# A helical minibinder against a GPW/gp25 family protein

The starting design was a 93-residue minibinder that laid its second and third helices against a GPW/gp25 family protein from an uncultured Shewanella species. None of these binders was made or assayed; their structures and binding effects are all predictions.

Target sequence: MHKSFPFQINQYGHIQEADDDKHLRDMMEQILFTIPGERVNRPEFGCGVQLLVFGSIQAEMLSVKQSMIQIELQKYLGHLMQLQAVNITAHESQLDILIRYLPFVGDQAKEVVFTR

Starting design: SKLEEIFEKYLPKVEKQKTKLAAIKVILKAGNELRNVVRKELKKDPHDEMYLKIAQLIRDFYDILGDKLMSDASAESVKQAFKDFREKVRAAQ

Folding the sequences together gives this model.
Amino acid sequence: MHKSFPFQINQYGHIQEADDDKHLRDMMEQILFTIPGERVNRPEFGCGVQLLVFGSIQAEMLSVKQSMIQIELQKYLGHLMQLQAVNITAHESQLDILIRYLPFVGDQAKEVVFTR
Amino acid sequence: SKLEEIFEKYLPKVEKQKTKLAAIKVILKAGNELRNVVRKELKKDPHDEMYLKIAQLIRDFYDILGDKLMSDASAESVKQAFKDFREKVRAAQ
Repeated sequence: MHKSFPFQINQYGHIQEADDDKHLRDMMEQILFTIPGERVNRPEFGCGVQLLVFGSIQAEMLSVKQSMIQIELQKYLGHLMQLQAVNITAHESQLDILIRYLPFVGDQAKEVVFTR
Repeated sequence: SKLEEIFEKYLPKVEKQKTKLAAIKVILKAGNELRNVVRKELKKDPHDEMYLKIAQLIRDFYDILGDKLMSDASAESVKQAFKDFREKVRAAQ
């Protein structure tokens, strides 16, 4: 049942679409917000971070989720970037997920925030 | 080696941790340093078969680490996985 990757990968294990920052951020978004089981051929893929808003948001749960995000991002994208920080901030019914990273193409640290 | 120095730096710190999550956080710091070494070496020689293998070993280890984080695996199981990972990296050199 595990026959394909959750996104296109070229013959060298790189994402085929390109290495620019927009594509890197799009891949991060897919990794963060795909719910495990959502992909039939890769049911383990995705962090499903948006589901945090449906439960009690406690410091221990945020810390576990931040660690899981770090693991998953490095697993899929660690050949394209160095992950520097993952921070989840919860307020009211909104999550902000801050990702700080250093793309290997270029040498400037970058930061993206995903809101859900 | 530079990779072995990183393992020597982090193994005692990992062993000191009392919980699974605390051990994983220390291991993730070690992983960042290991990836940085691999990145620098593959920049010099993108076809270095040893470092390509080590890059694959790092990805496989992160898969194992994610499974243990999300399961009822113990802190000791996580620590053992890190030691096993060190041995695989040694064998690839």

On binder helix 2, L21 and L28 rested along the target helix between S63 and I71, while K25 and N32 hydrogen-bonded to target S63 and Q74, respectively. Further along, binder R35 bonded to the backbone of target Q74 and G78, and binder R39 lay against target F104. On helix 3, L69 and M70 covered the patch around target M68, Y62 met target I71, Q74 and K75, and D63 formed a salt bridge with that lysine.

Each design below was made from the template, meaning the best design up to that point. Mutations always refer to the binder.

## The two ends of the interface

The N36L/A55G design was predicted to bind better than the start and became the template. N36 had only grazed target Q82, whereas leucine also brushed target F104, a plausible nonpolar partner. Position 55 had no lasting contact in either form. Binder N32 gained a hydrogen bond to the backbone of target L83, and binder R35 lost its packing against target Q74. Neither mutation was tried alone, so the credit cannot be divided.

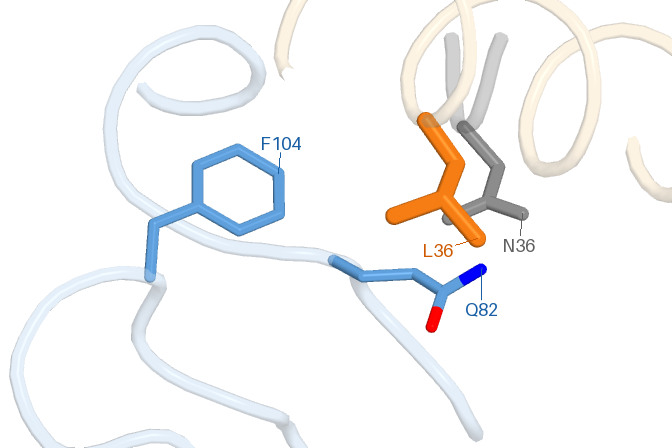
N36L beside target Q82 and F104, with the old side chain in gray, the new one in orange and target residues in blue. Only one of the repeated predictions is pictured each time, with dashes for its possible hydrogen bonds; the text counts only contacts that most of the models share.

L69I was predicted to diminish binding. Both side chains touched target V64, S67, M68 and I71, and binder R35 even gained a bond to the backbone of target G78. The contacts do not explain the loss, though isoleucine, which branches nearer the backbone, may have fitted less well.

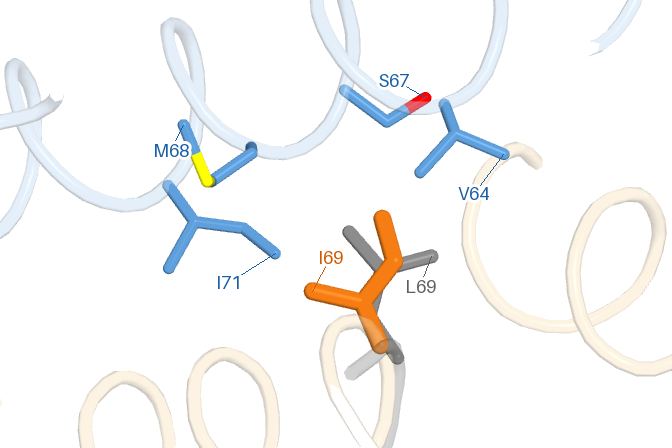
L69I among target V64, S67, M68 and I71.

With R39I, the binder was predicted to bind far worse. Arginine had lain against target F104, and the mutant could not be placed reliably on the target. A long side chain may be needed to reach that loop.

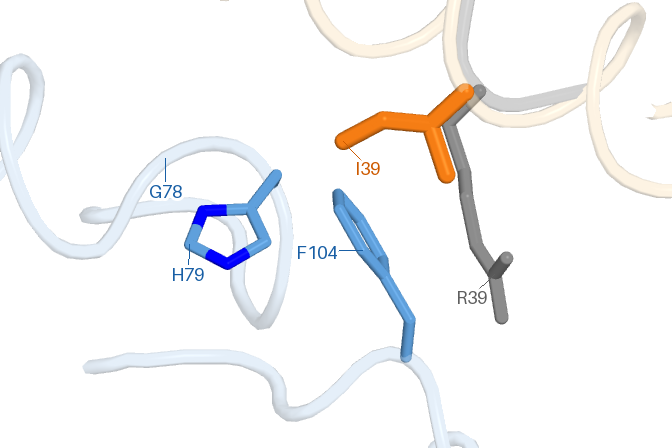
R39I, overlaid on the template's pose, near target G78, H79 and F104.

## Along the target helix

G66R was predicted to boost binding greatly, and this design became the template. Glycine had scarcely reached target M68 and I71. Arginine leaned on I71 and formed a salt bridge with target E72, which apparently outweighed the nearby positive charge of target K75. Binder L28, through a backbone bond, and Y62 both gained hydrogen bonds with target Q74, and Y62 settled against K75. In exchange, binder R35 lost its bond to the Q74 backbone, and binder L69 lost contact with I71.

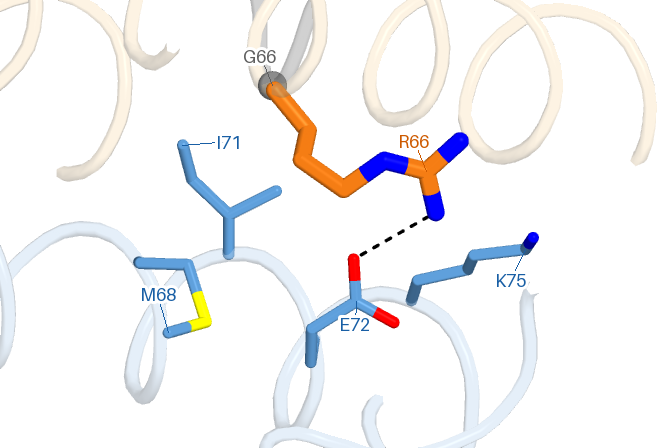
G66R with target M68, I71, E72 and K75.

D63H was predicted to be very harmful. Aspartate had both touched target K75 and paired with its charge, and no dependable binding mode emerged with histidine. Being mostly neutral, histidine probably could not replace the salt bridge.

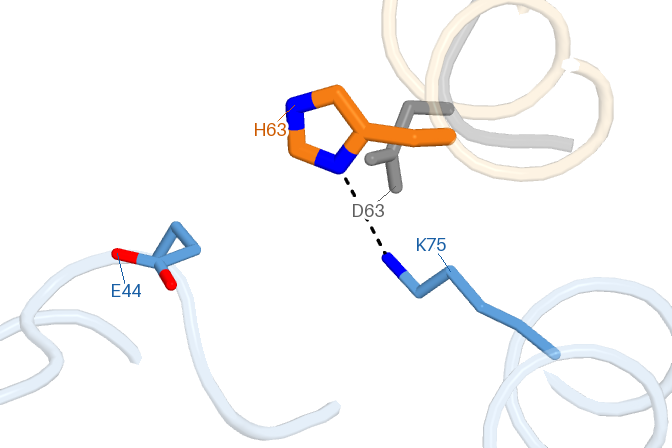
D63H near target E44 and K75.

The L69W design was predicted to bind much worse. Leucine had nestled against target V64, S67 and M68, while the tryptophan variant had no convincing placement. The large ring was probably too bulky for the space between the helices.

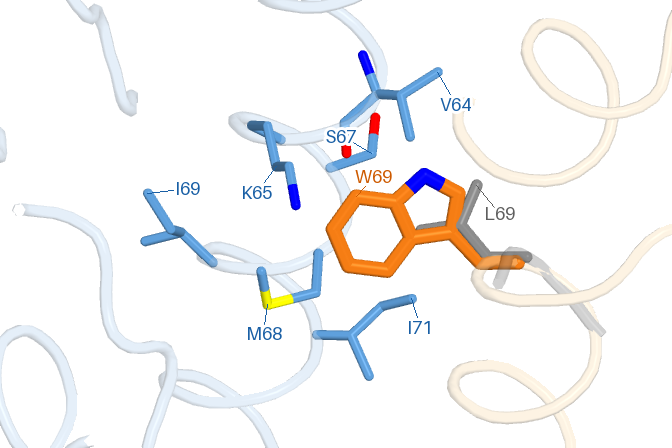
L69W, superimposed on the template's pose, with target V64, S67, M68, I71 and their neighbors.

L28A was predicted to diminish binding sharply. Leucine had covered target Q70 and I71 and shared a backbone hydrogen bond with target Q74; with alanine, the arrangement of the complex was uncertain. Shortening the side chain likely removed nonpolar packing from the middle of the interface.

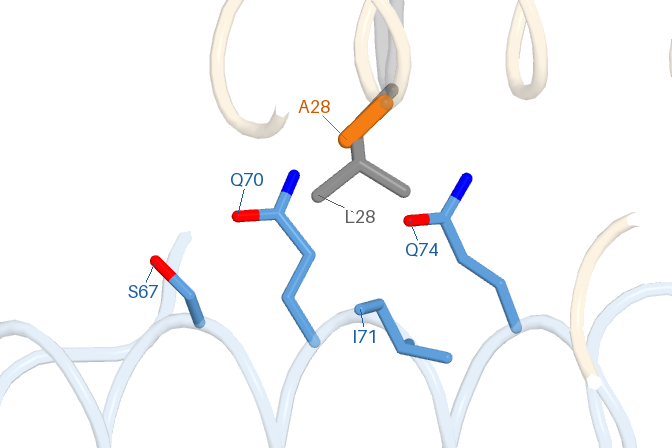
L28A facing target S67, Q70, I71 and Q74.

R59W was predicted to be harmless but no help, and it was not kept. Arginine had only skimmed target K75, whereas tryptophan lay against target G13, K75 and Y76. Binder R35 and L69 recovered their contacts with target Q74 and I71, but binder D63 lost its packing against K75. A wider footprint did not bring better predicted binding.

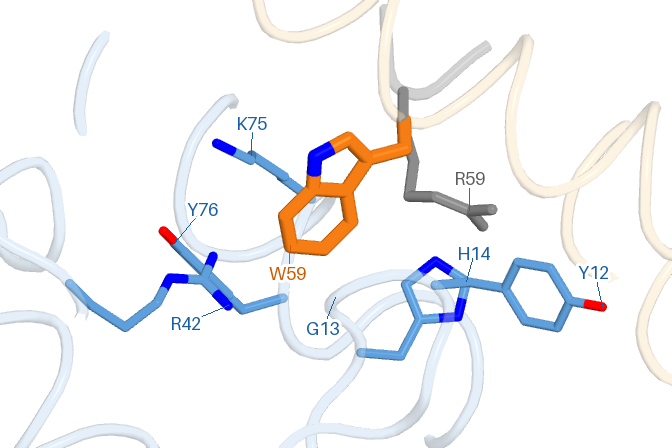
R59W amid target Y12, G13, H14, R42, K75 and Y76.

## Contacts across both binder helices

The paired mutations L28I/R66F were predicted to be highly harmful. In the template, both positions touched target I71, and R66 paired with target E72. The mutant gave no trustworthy complex. Phenylalanine cannot form a salt bridge and isoleucine reshapes the packing surface, so either or both could have been responsible.

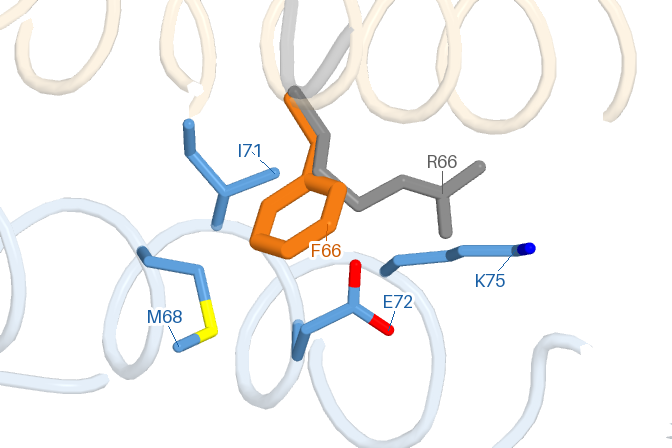
R66F, overlaid on the template's pose, with target M68, I71, E72 and K75.

R39T/D63M was also predicted to bind far worse, and its position on the target was unresolved. It shortened the side chain lying on target F104 and removed the charge that paired with target K75. The result agreed with the earlier single mutations at these positions, without showing which mattered more.

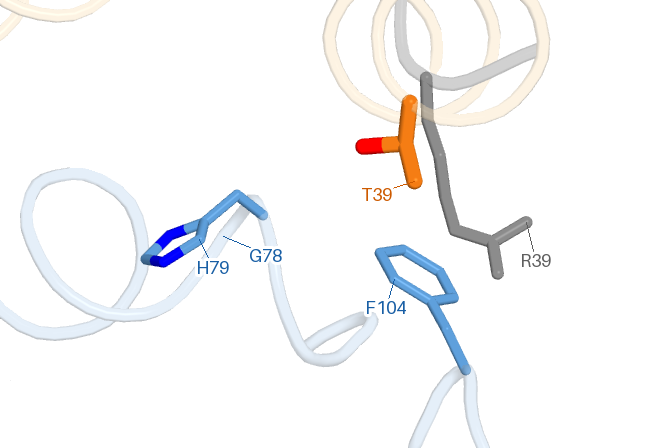
R39T near target G78, H79 and F104.

For K25R/D63P, the prediction was greatly diminished binding. Lysine had hydrogen-bonded to target S63, but arginine merely brushed S63 and S67. Proline gave up the salt bridge and hardly reached target K75, and it may also have distorted helix 3. Binder L28 lost its backbone bond with target Q74, although binder R35 regained a bond to that residue. The effect of K25R alone remained unknown.

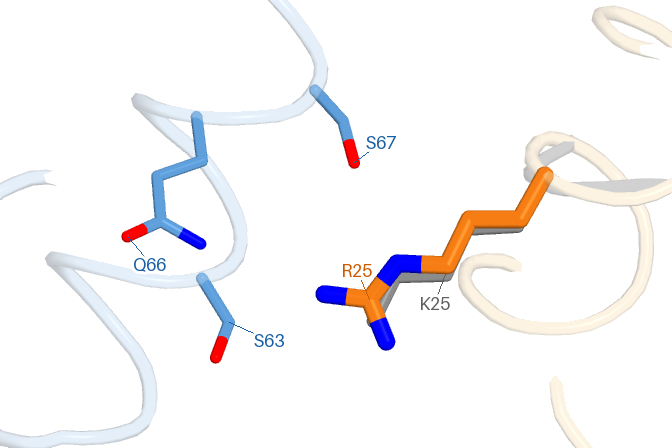
K25R beside target S63, Q66 and S67.

## The rim and a binder loop

N32Y was predicted to make binding much worse. Asparagine had bridged target Q74 and the backbone of target L83 with hydrogen bonds. Tyrosine instead bonded to and rested on target Q82, while binder R35 regained its bond to the Q74 backbone. The small amide seems better sized for the space between the target's helix and strand.

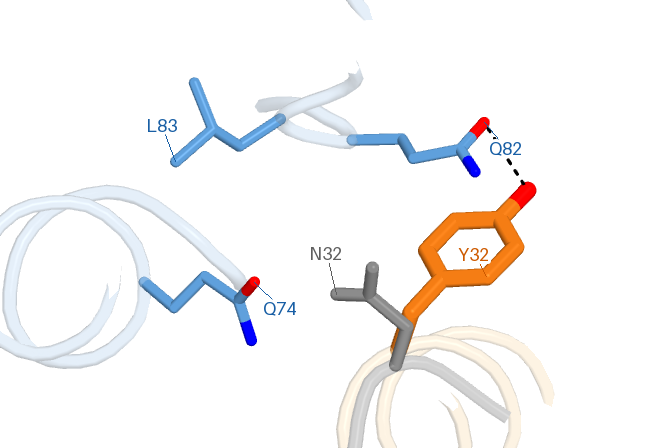
N32Y with target Q74, Q82 and L83.

D48S was predicted to leave binding about the same and was not carried forward. Neither residue at this loop position made sustained contact with the target, which probably explains the indifference.

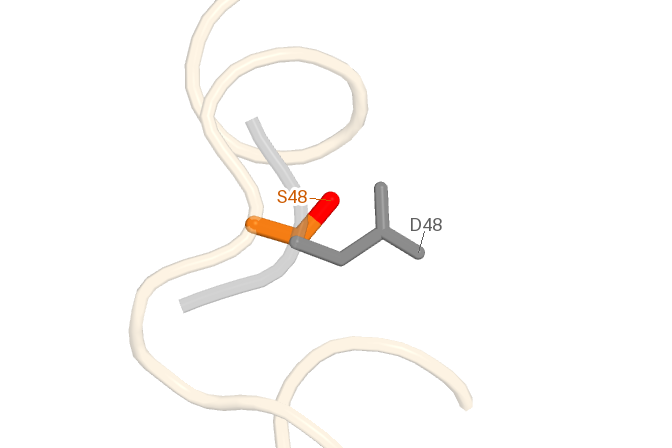
D48S, with no target residue near enough to draw.

The L21Y/L65M design was predicted to bind far worse. Binder L21 had sat against target S63 and V64, and binder L65 against target I71. The mutant could not be positioned with confidence. A bulkier ring or a more flexible chain may have spoiled the fit, but the two effects were not separated.

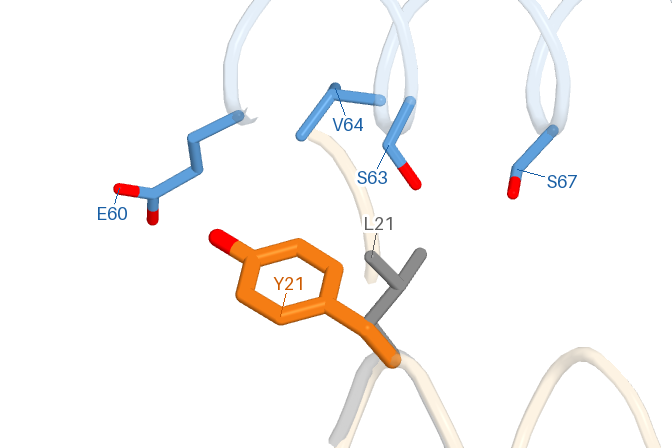
L21Y near target E60, S63, V64 and S67.

## The end of the target helix

R35K was predicted to be strongly harmful, although it preserved the charge. Arginine had rested on target G78; lysine did the same and added a hydrogen bond to the backbone of target Q74. These contacts do not account for the loss.

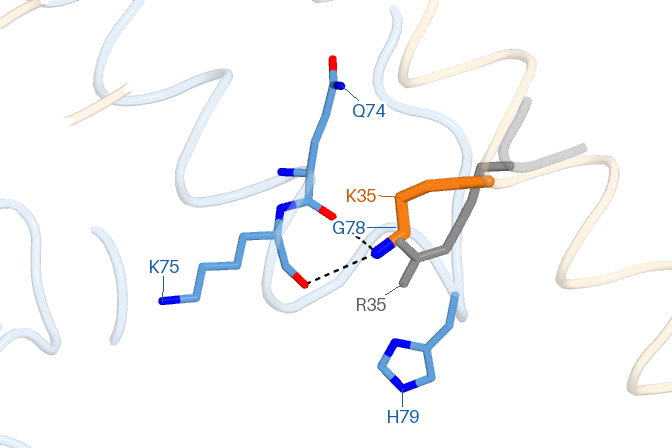
R35K with target Q74, K75, G78 and H79.

R35Q was predicted to be helpful and gave the new template. Glutamine kept the contact with target G78 and bonded to the backbone of target Q74. Binder R59 settled onto target K75, while binder N32 lost its bond to Q74. Lysine had made the same direct contacts as glutamine, so those cannot explain the difference. A neutral amide may simply sit more comfortably here than either positive side chain.

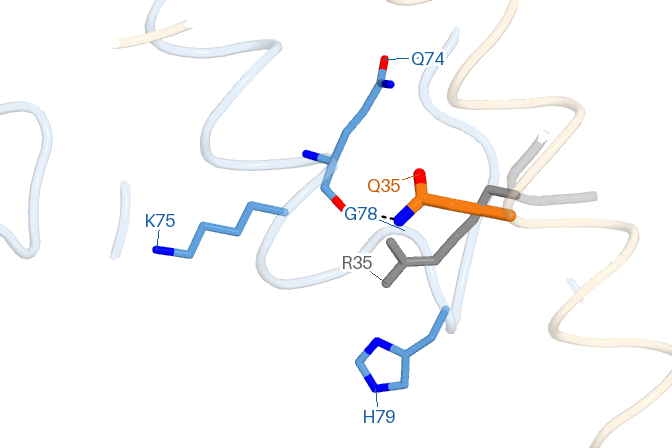
R35Q with target Q74, K75, G78 and H79.

Q35S/R59Q was predicted to bind about as well as the template and was not adopted. Serine exchanged the contacts with target Q74 and G78 for packing and a hydrogen bond at target Y12. Glutamine at position 59 still touched target K75, but also lay along target N10, Q11 and Y12 and bonded to the backbone of I9 and Q11. Binder V38, K43 and L52 engaged the same N-terminal stretch, while binder R66 lost its packing against target E72. The gains and losses may have offset each other.

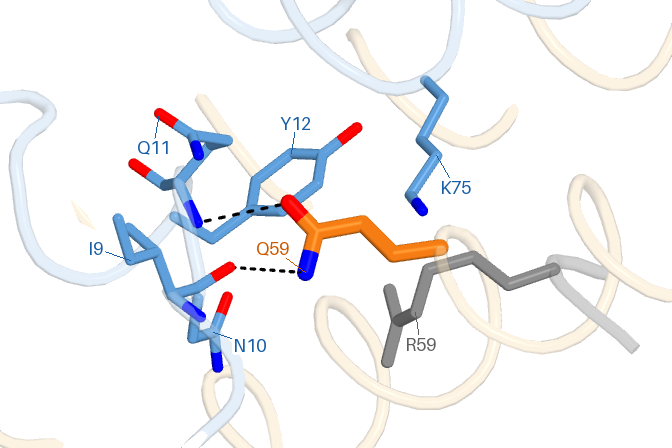
R59Q with target I9, N10, Q11, Y12 and K75.

## The whole interface

The best design carried R35Q/N36L/A55G/G66R. It was predicted to bind far better than the start, with a confidently modelled interface.

Final design: SKLEEIFEKYLPKVEKQKTKLAAIKVILKAGNELQLVVRKELKKDPHDEMYLKIGQLIRDFYDILRDKLMSDASAESVKQAFKDFREKVRAAQ

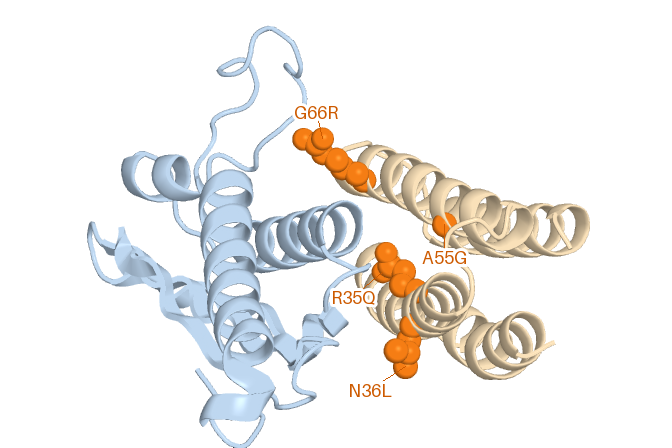
The final complex, with the target in pale blue, the binder in pale orange and the side chains that differ from the start as orange spheres.

The predictions favored closely fitting nonpolar side chains along the target helix from S63 to I71, supplied by binder L21, L28, L69 and M70. Leucine was preferred over alanine at position 28, and over isoleucine or tryptophan at 69. Beside this patch they favored complementary charges, with binder R66 facing target E72 and binder D63 facing target K75.

Around target Q74, G78 and L83, the preferred binder residues were the neutral amides N32 and Q35, both bonding to the target backbone, with binder Y62 also holding Q74. Target F104 was covered by binder L36 and the long side chain of R39. Binder positions 48 and 59 tolerated the substitutions tried, and reaching toward the target's N-terminus brought no net predicted gain. The changes to avoid, by these predictions, were removing the acid at binder position 63, shortening 28 or 39, placing lysine at 35, and putting large aromatic rings at 32 or 69.